Shaping a Minibinder to a Mycobacterial Glutaredoxin

A tyrosine sits in a loop at this binding site, beside a helix that carries a histidine and two neighboring arginines. The target is a glutaredoxin family protein from Mycobacteriales, possibly one domain of it, and the binder has 80 residues. All structures and binding outcomes here are computational estimates, and none has been measured.

Target sequence: MPEITVYGRPGCGQCLATTQHLTRRGVPHAYVDVSADPAGVEVVTSLGYQALPVVVAGDVHWSGYRHTRLQRLAEIHATCPDLAVLEPAAIDYLAGDPDA

Starting binder sequence: SEIQQEFVRLFLKLADPEVAGEGLEEMFDAFENFSGKGRVRTLKRIYKRIVKSIKDEKKRKEFKKEFKIIFKKFLRMINQ

Modelled complex:
């Protein structure tokens, strides 16, 4: 499982929902408070995002609380916990249409 | 916002995980796209869905009680 990082800020409801979802599913992740870490702001903006949270898992990233994507991330972690790099099929599954 | 965080904590504590996740996405969308009246309507719809999904009677009663407390806070905020 690649390292998962959540970029967020204090008082952010979507950030709380995102980190709590990952924690409840037992998915390890790092949390970066962009209000306290200018490098975190640069990561978020370099990826093209203007809103928080931003989740980065290897080559996959998104913004906002994305319930289905978090569920899929937890499924990959439970199935393949020792993979350091996401397979192309896992990347497609994770980033794909929530209804697929 | 602090009111959104209260709803997040409640939904994740007592609601069925899948229903809570879907409800939270609806709530966040409503707070971004609707006025206070639209947010009220959305929160009421989410409430009904979550209550129907909770099978444990004790948890369901607790959810109803806690939701009403937070919802009253929200109504005061939009009414000034």

The binder's first helix lies along target G11, L16, A17 and Q20, while its second covers that tyrosine, Y65, and nearby H67. Each variant is compared with the current lead, initially this starting design. Substitutions always refer to the binder.

What does E18H/G21R do to the second helix? Binder E18 grazes target H67 and Q71, and G21 grazes Y65 and H67. The variant is far less likely to bind, by the model, and has no reliable pose. Arginine may need more room than the glycine position offers.

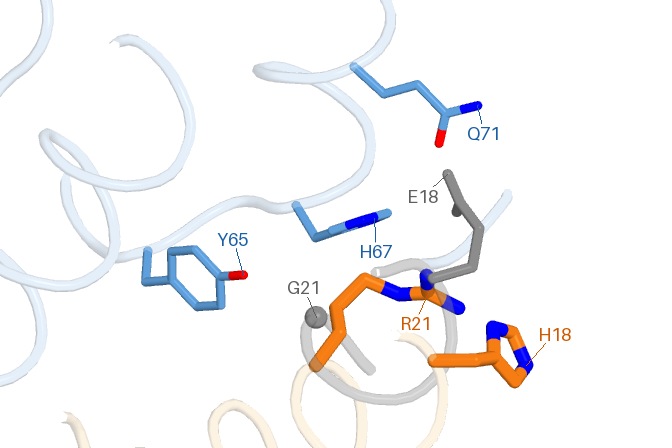
E18H/G21R near target Y65, H67 and Q71, with old side chains gray, new ones orange and target residues blue. Each close-up shows one of several predicted models, with close polar atoms joined by dashes; a bond that most other predictions lack is treated as absent in the text.

How about E25I/F28T? Binder E25 rests on target Y65 and H67 and hydrogen-bonds to the H67 backbone, while F28 covers G13, Q14, A17 and Y65. This is a much poorer predicted binder, with no dependable placement. Isoleucine's side chain cannot hydrogen-bond and threonine cannot span a ring's surface, so either loss could matter.

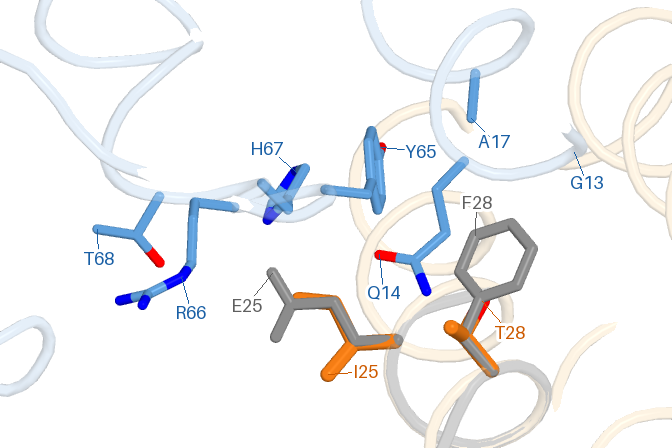
E25I/F28T laid onto the earlier pose, near target G13, Q14, A17, Y65 and H67.

What follows from V8N/G21W? Binder V8, in the first helix, touches target L16 and A17, and G21 lies near Y65 and H67. The pair is computed to be strongly unfavorable, and its docking is uncertain. Asparagine may suit that nonpolar patch poorly, or tryptophan may crowd the glycine's space.

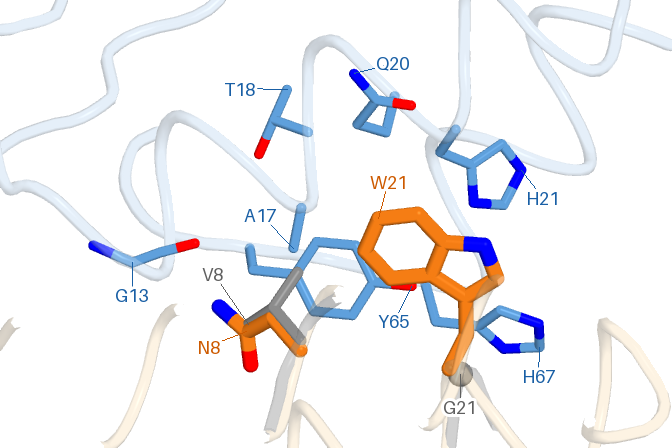
V8N/G21W laid onto the earlier pose, near target A17, Y65 and H67.

Does E18Q/L24F suit the site? Binder E18 skims target H67 and Q71, and L24 leans on Y65. The variant is far inferior by the score. No trustworthy pose emerges, so a poor fit between phenylalanine and tyrosine is only one possibility.

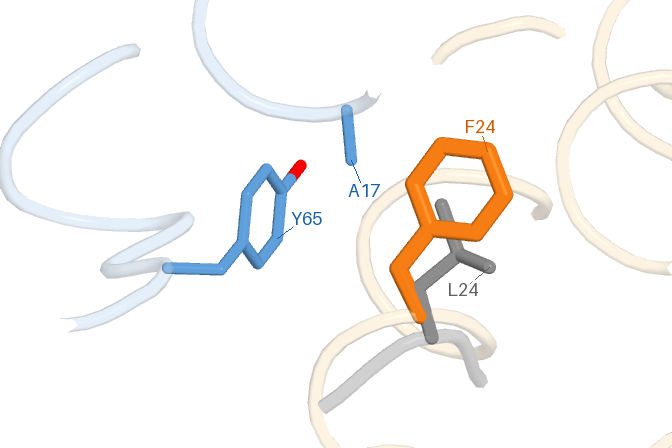
L24F near target A17 and Y65.

Where does E22D/E32M take us? In the second helix, E22 brushes target H67 and E32 hydrogen-bonds to Q14. Binding becomes much less likely, by the model, and the arrangement is unresolved. Methionine gives up the polar partner for Q14, and aspartate may weaken the helix.

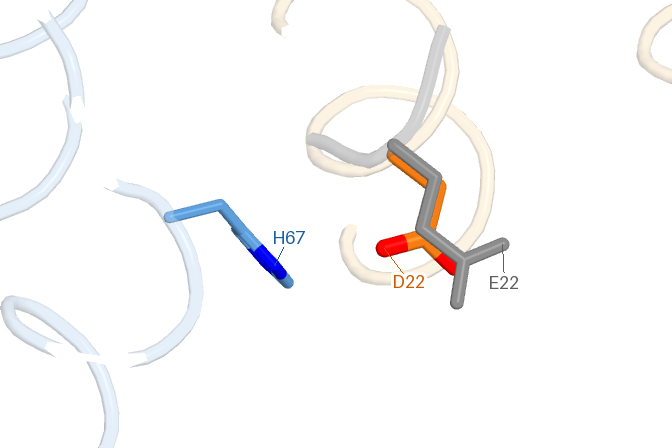
E22D near target H67.

What happens in the first helix with V8Y/R9Y? Both original residues contact target L16, and V8 also meets A17. The result is a far poorer predicted binder without a credible pose. Two large rings may be too bulky here.

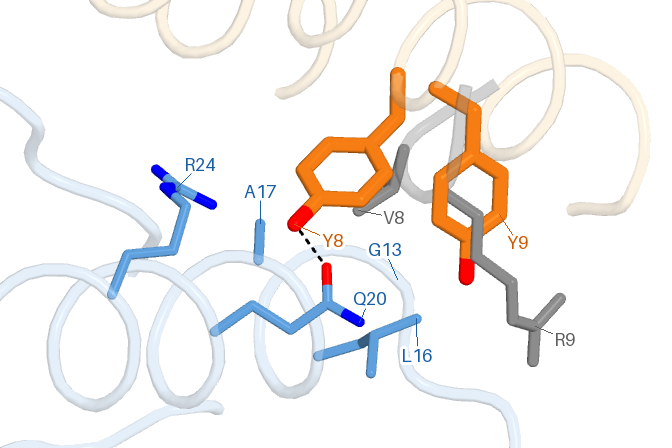
V8Y/R9Y near target L16, A17 and Q20.

And P17V/E22K? Binder P17, at the start of the second helix, only grazes target R24, as E22 does H67. This variant is much more likely to bind, by the model, and becomes the current lead. V17 nestles against target H21, R24 and R25, while K22 remains peripheral. Binder L12 also reaches A17, and the A15 backbone hydrogen-bonds to R24. Valine plausibly fits the nonpolar stretches of the arginines, though the two substitutions are not tested separately.

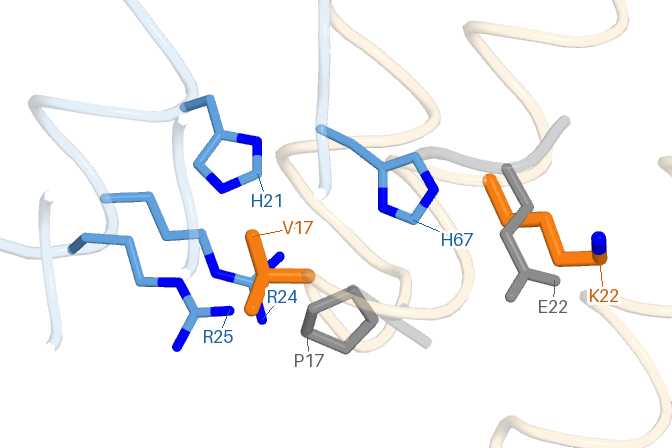
P17V/E22K near target H21, R24, R25 and H67.

With those carried forward, how does Q4E/E25P fare? Binder Q4 skims target G13, and E25 now touches Y65, R66 and H67, still bonding to the H67 backbone. The variant is inferior by the score. E4 remains marginal, and P25 keeps only Y65. The lost hydrogen bond and proline's strain on a helix are both plausible costs.

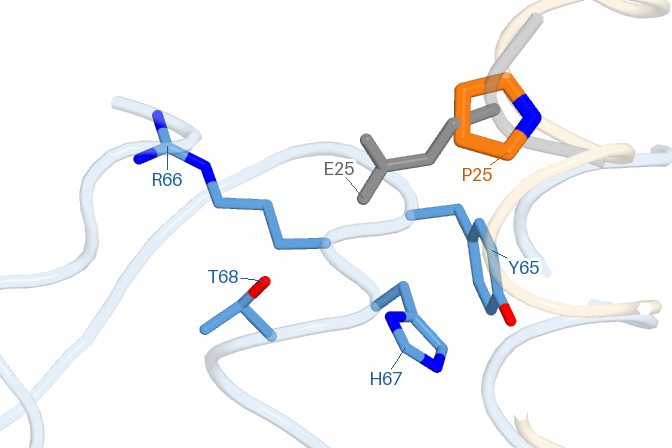
E25P near target Y65, R66 and H67.

What comes of R9L/A15F? Binder R9 rests on target L16, and A15, in the loop between the helices, bonds through its backbone to R24. The change is computed to be unfavorable. Both contacts survive, and binder E18 gains a salt bridge to R25, but L12 leaves A17. The added hydrophobic side chains find no new partners, which may be why they bring no benefit.

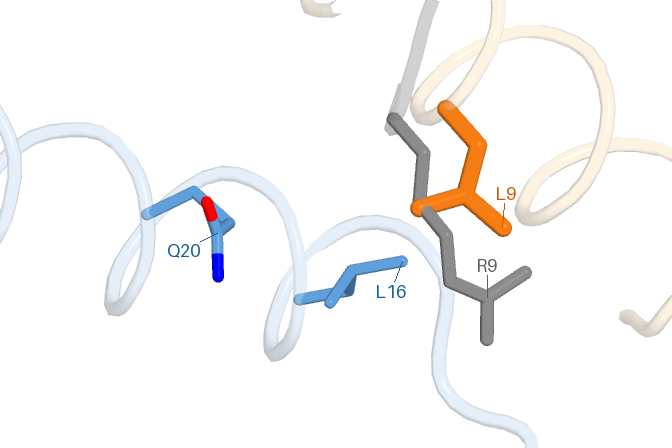
R9L near target L16 and Q20.

Is Q5H/E18S a help or a hindrance? Binder Q5 lies against target G11 and L16, and E18 now sits against Q71. We get a poorer predicted binder. H5 adds C12 and S18 hydrogen-bonds to Q71, but the backbone bond between binder S1 and target G11 disappears. The ring may displace the binder's tip.

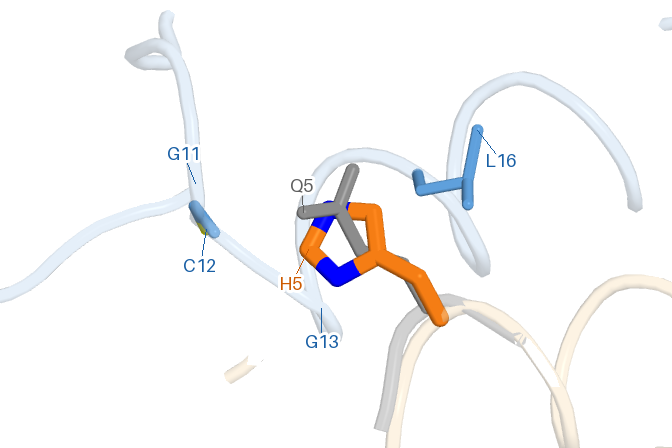
Q5H near target G11, C12 and L16.

What about F11W/K22G? Binder F11, in the first helix, has no consistent target contact, and K22 brushes H67. The model finds this variant less likely to bind. W11 only grazes R24 and G22 stays marginal, although binder E18 gains a salt bridge to R25 and E25 a hydrogen bond to H67. The contacts do not explain the decline; glycine may loosen the helix.

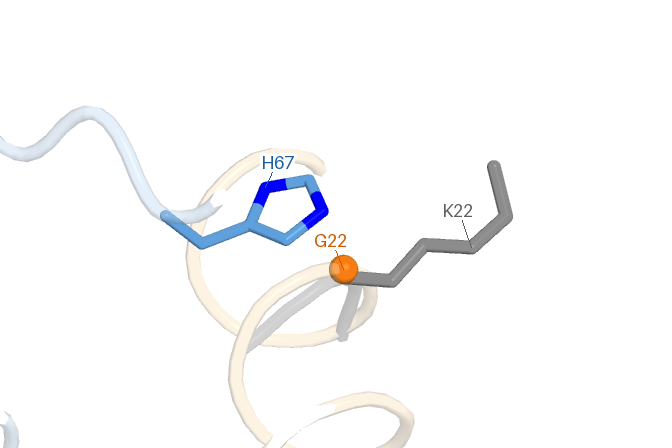
K22G near target H67.

How does the site respond to D16S/E25N? Binder loop residue D16 skims target R24, while E25 contacts Y65, R66 and H67. The pair is computed to be unfavorable. S16 still skims R24, and N25 keeps Y65 and H67 but loses R66 and the backbone hydrogen bond. Asparagine is probably too short to make that bond.

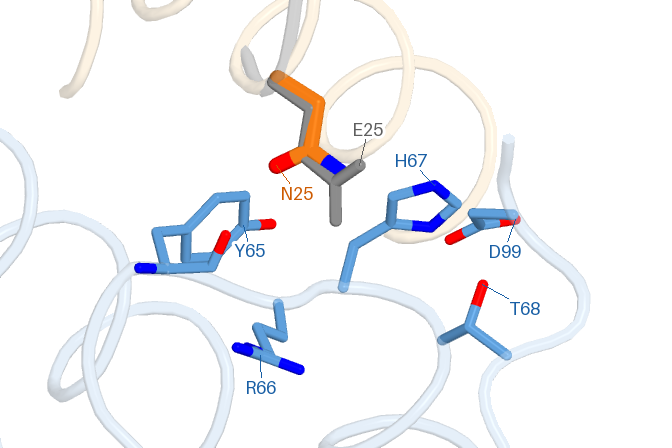
E25N near target Y65, R66 and H67.

What do we get from L12F/E25Q? Binder L12 touches target A17 and Q20, with its backbone bonded to R24, and E25 bonds to the H67 backbone. The variant is superior by the score and becomes the current lead. F12 keeps leucine's contacts and extends over H21 and R24. Q25 bonds to the backbones of both Y65 and H67, probably because its amide can donate as well as accept. Binder K22 settles against H67, while L24 leaves Y65. Either substitution, or both, may supply the gain.

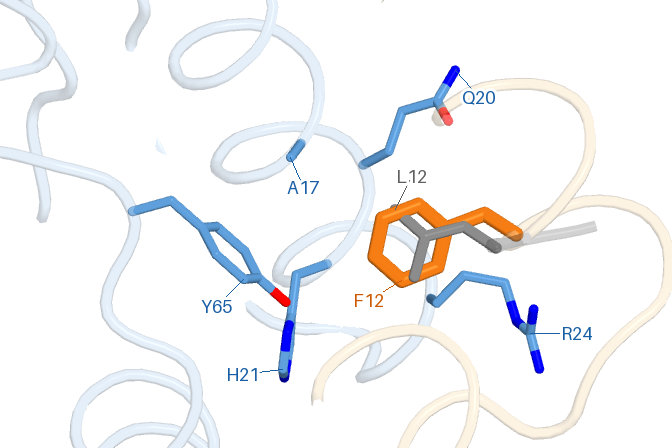
L12F near target A17, Q20, H21 and R24.

From this lead, what does R9K/K22H change? Binder R9 meets target L16, and K22 meets H67. The variant is about as likely to bind, by the model, so the lead stays. Both replacements keep those partners, and binder Q25 also leans on H67. These contacts seem not to require the original side chains.

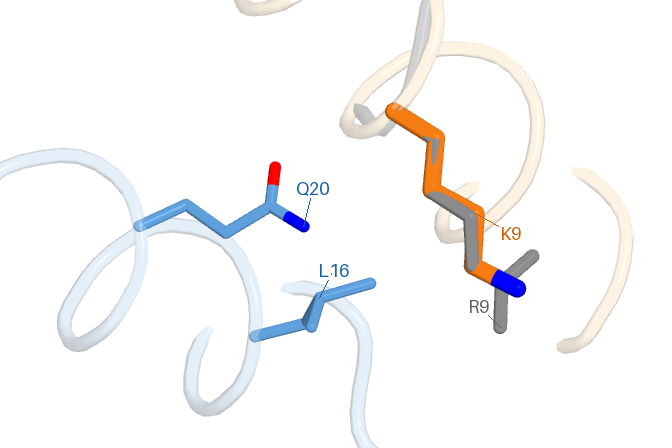
R9K near target L16 and Q20.

Does A15D/K22S make a difference? Binder A15 holds target R24 through its backbone, and K22 rests on H67. The score is essentially level, and the lead is retained. Both contacts persist, while binder L14 adds a backbone bond to R24, E18 meets Q71 and Q25 meets H67. Aspartate forms no salt bridge with R24, suggesting that position 15 works mainly through its backbone.

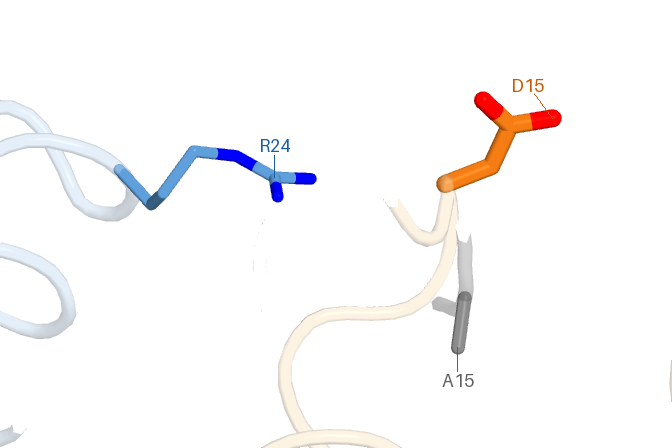
A15D near target R24, with the old binder laid onto the new pose.

What is the effect of F12L/F34L? Binder F12 spans target A17, Q20, H21 and R24, whereas F34, in a loop, has no regular target contact. The variant is a much poorer predicted binder. L12 keeps the backbone bond but no longer lies against R24, and contacts gained by binder E18, L24 and Q25 do not compensate. The missing ring at 12 may matter, but L34, still off the target, could also disturb the binder's fold.

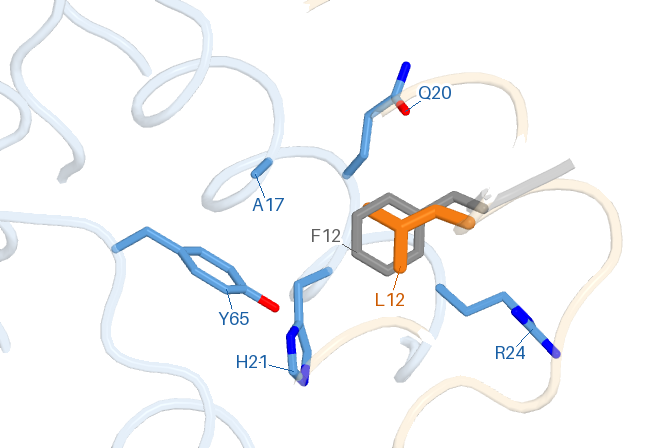
F12L near target A17, Q20, H21 and R24.

How does D16F/E18Q play out? Binder D16 grazes target R24, and E18 grazes R25 and H67. The pair is computed to be highly unfavorable and yields no convincing pose. Removing two negative charges near the arginines may cost attraction that direct contacts do not reveal.

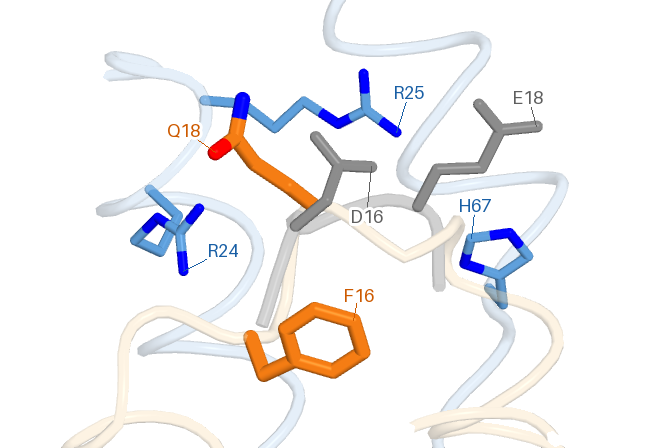
D16F/E18Q laid onto the earlier pose, near target R24, R25 and H67.

And what of V17W/E18S? Binder V17 sits against target H21, R24 and R25, with E18 just reaching R25 and H67. This variant is far inferior by the score. W17 keeps valine's partners, and S18 brushes only H67. Binder F12 loses H21, A15 loses its bond to R24, and Q25 its bond to Y65. Tryptophan may wedge the surfaces apart, though the lost charge could contribute.

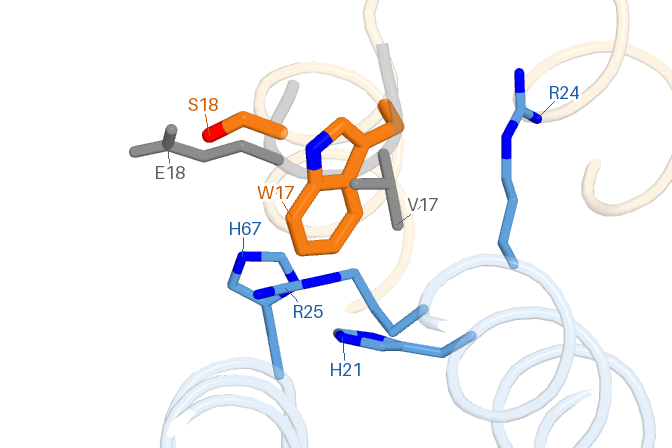
V17W/E18S near target H21, R24, R25 and H67.

The best design overall carries L12F/P17V/E22K/E25Q. It is a far better predicted binder than the start, with a confidently modelled interface.

Final binder sequence: SEIQQEFVRLFFKLADVEVAGKGLQEMFDAFENFSGKGRVRTLKRIYKRIVKSIKDEKKRKEFKKEFKIIFKKFLRMINQ

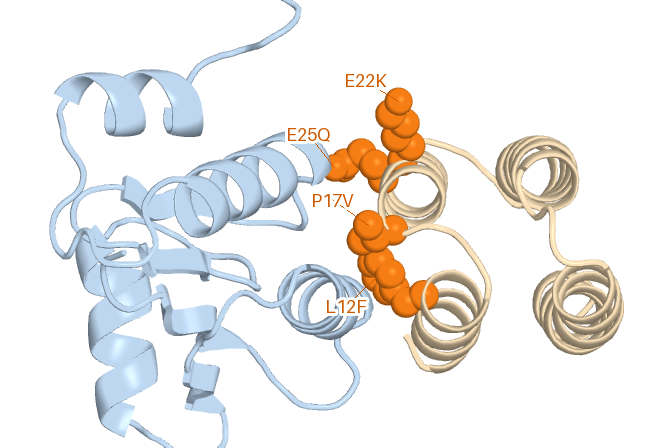
The final complex, with the target pale blue, the binder pale orange and side chains that differ from the start as orange spheres.

So what does this target want? The predictions favor covering its helix from A17 to R25 with an aromatic ring at binder position 12 and a compact hydrophobic side chain at 17, while the backbones of 12 and 15 hydrogen-bond to target R24. At binder 25 they favor glutamine, long and polar enough to bond to the backbones of target Y65 and H67. Binder F28 covers target G13, Q14, A17 and Y65, and S1, Q5, V8 and R9 hold the G11 and L16 end. Binder positions 9, 15 and 22 accept some variety.

The predictions lean against bulk at binder 8, 17 and 21, against proline, asparagine or isoleucine at 25, and against removing the acids at 16 and 18 or the rings at 28 and 34. Since all substitutions come in pairs, each of these preferences remains an inference.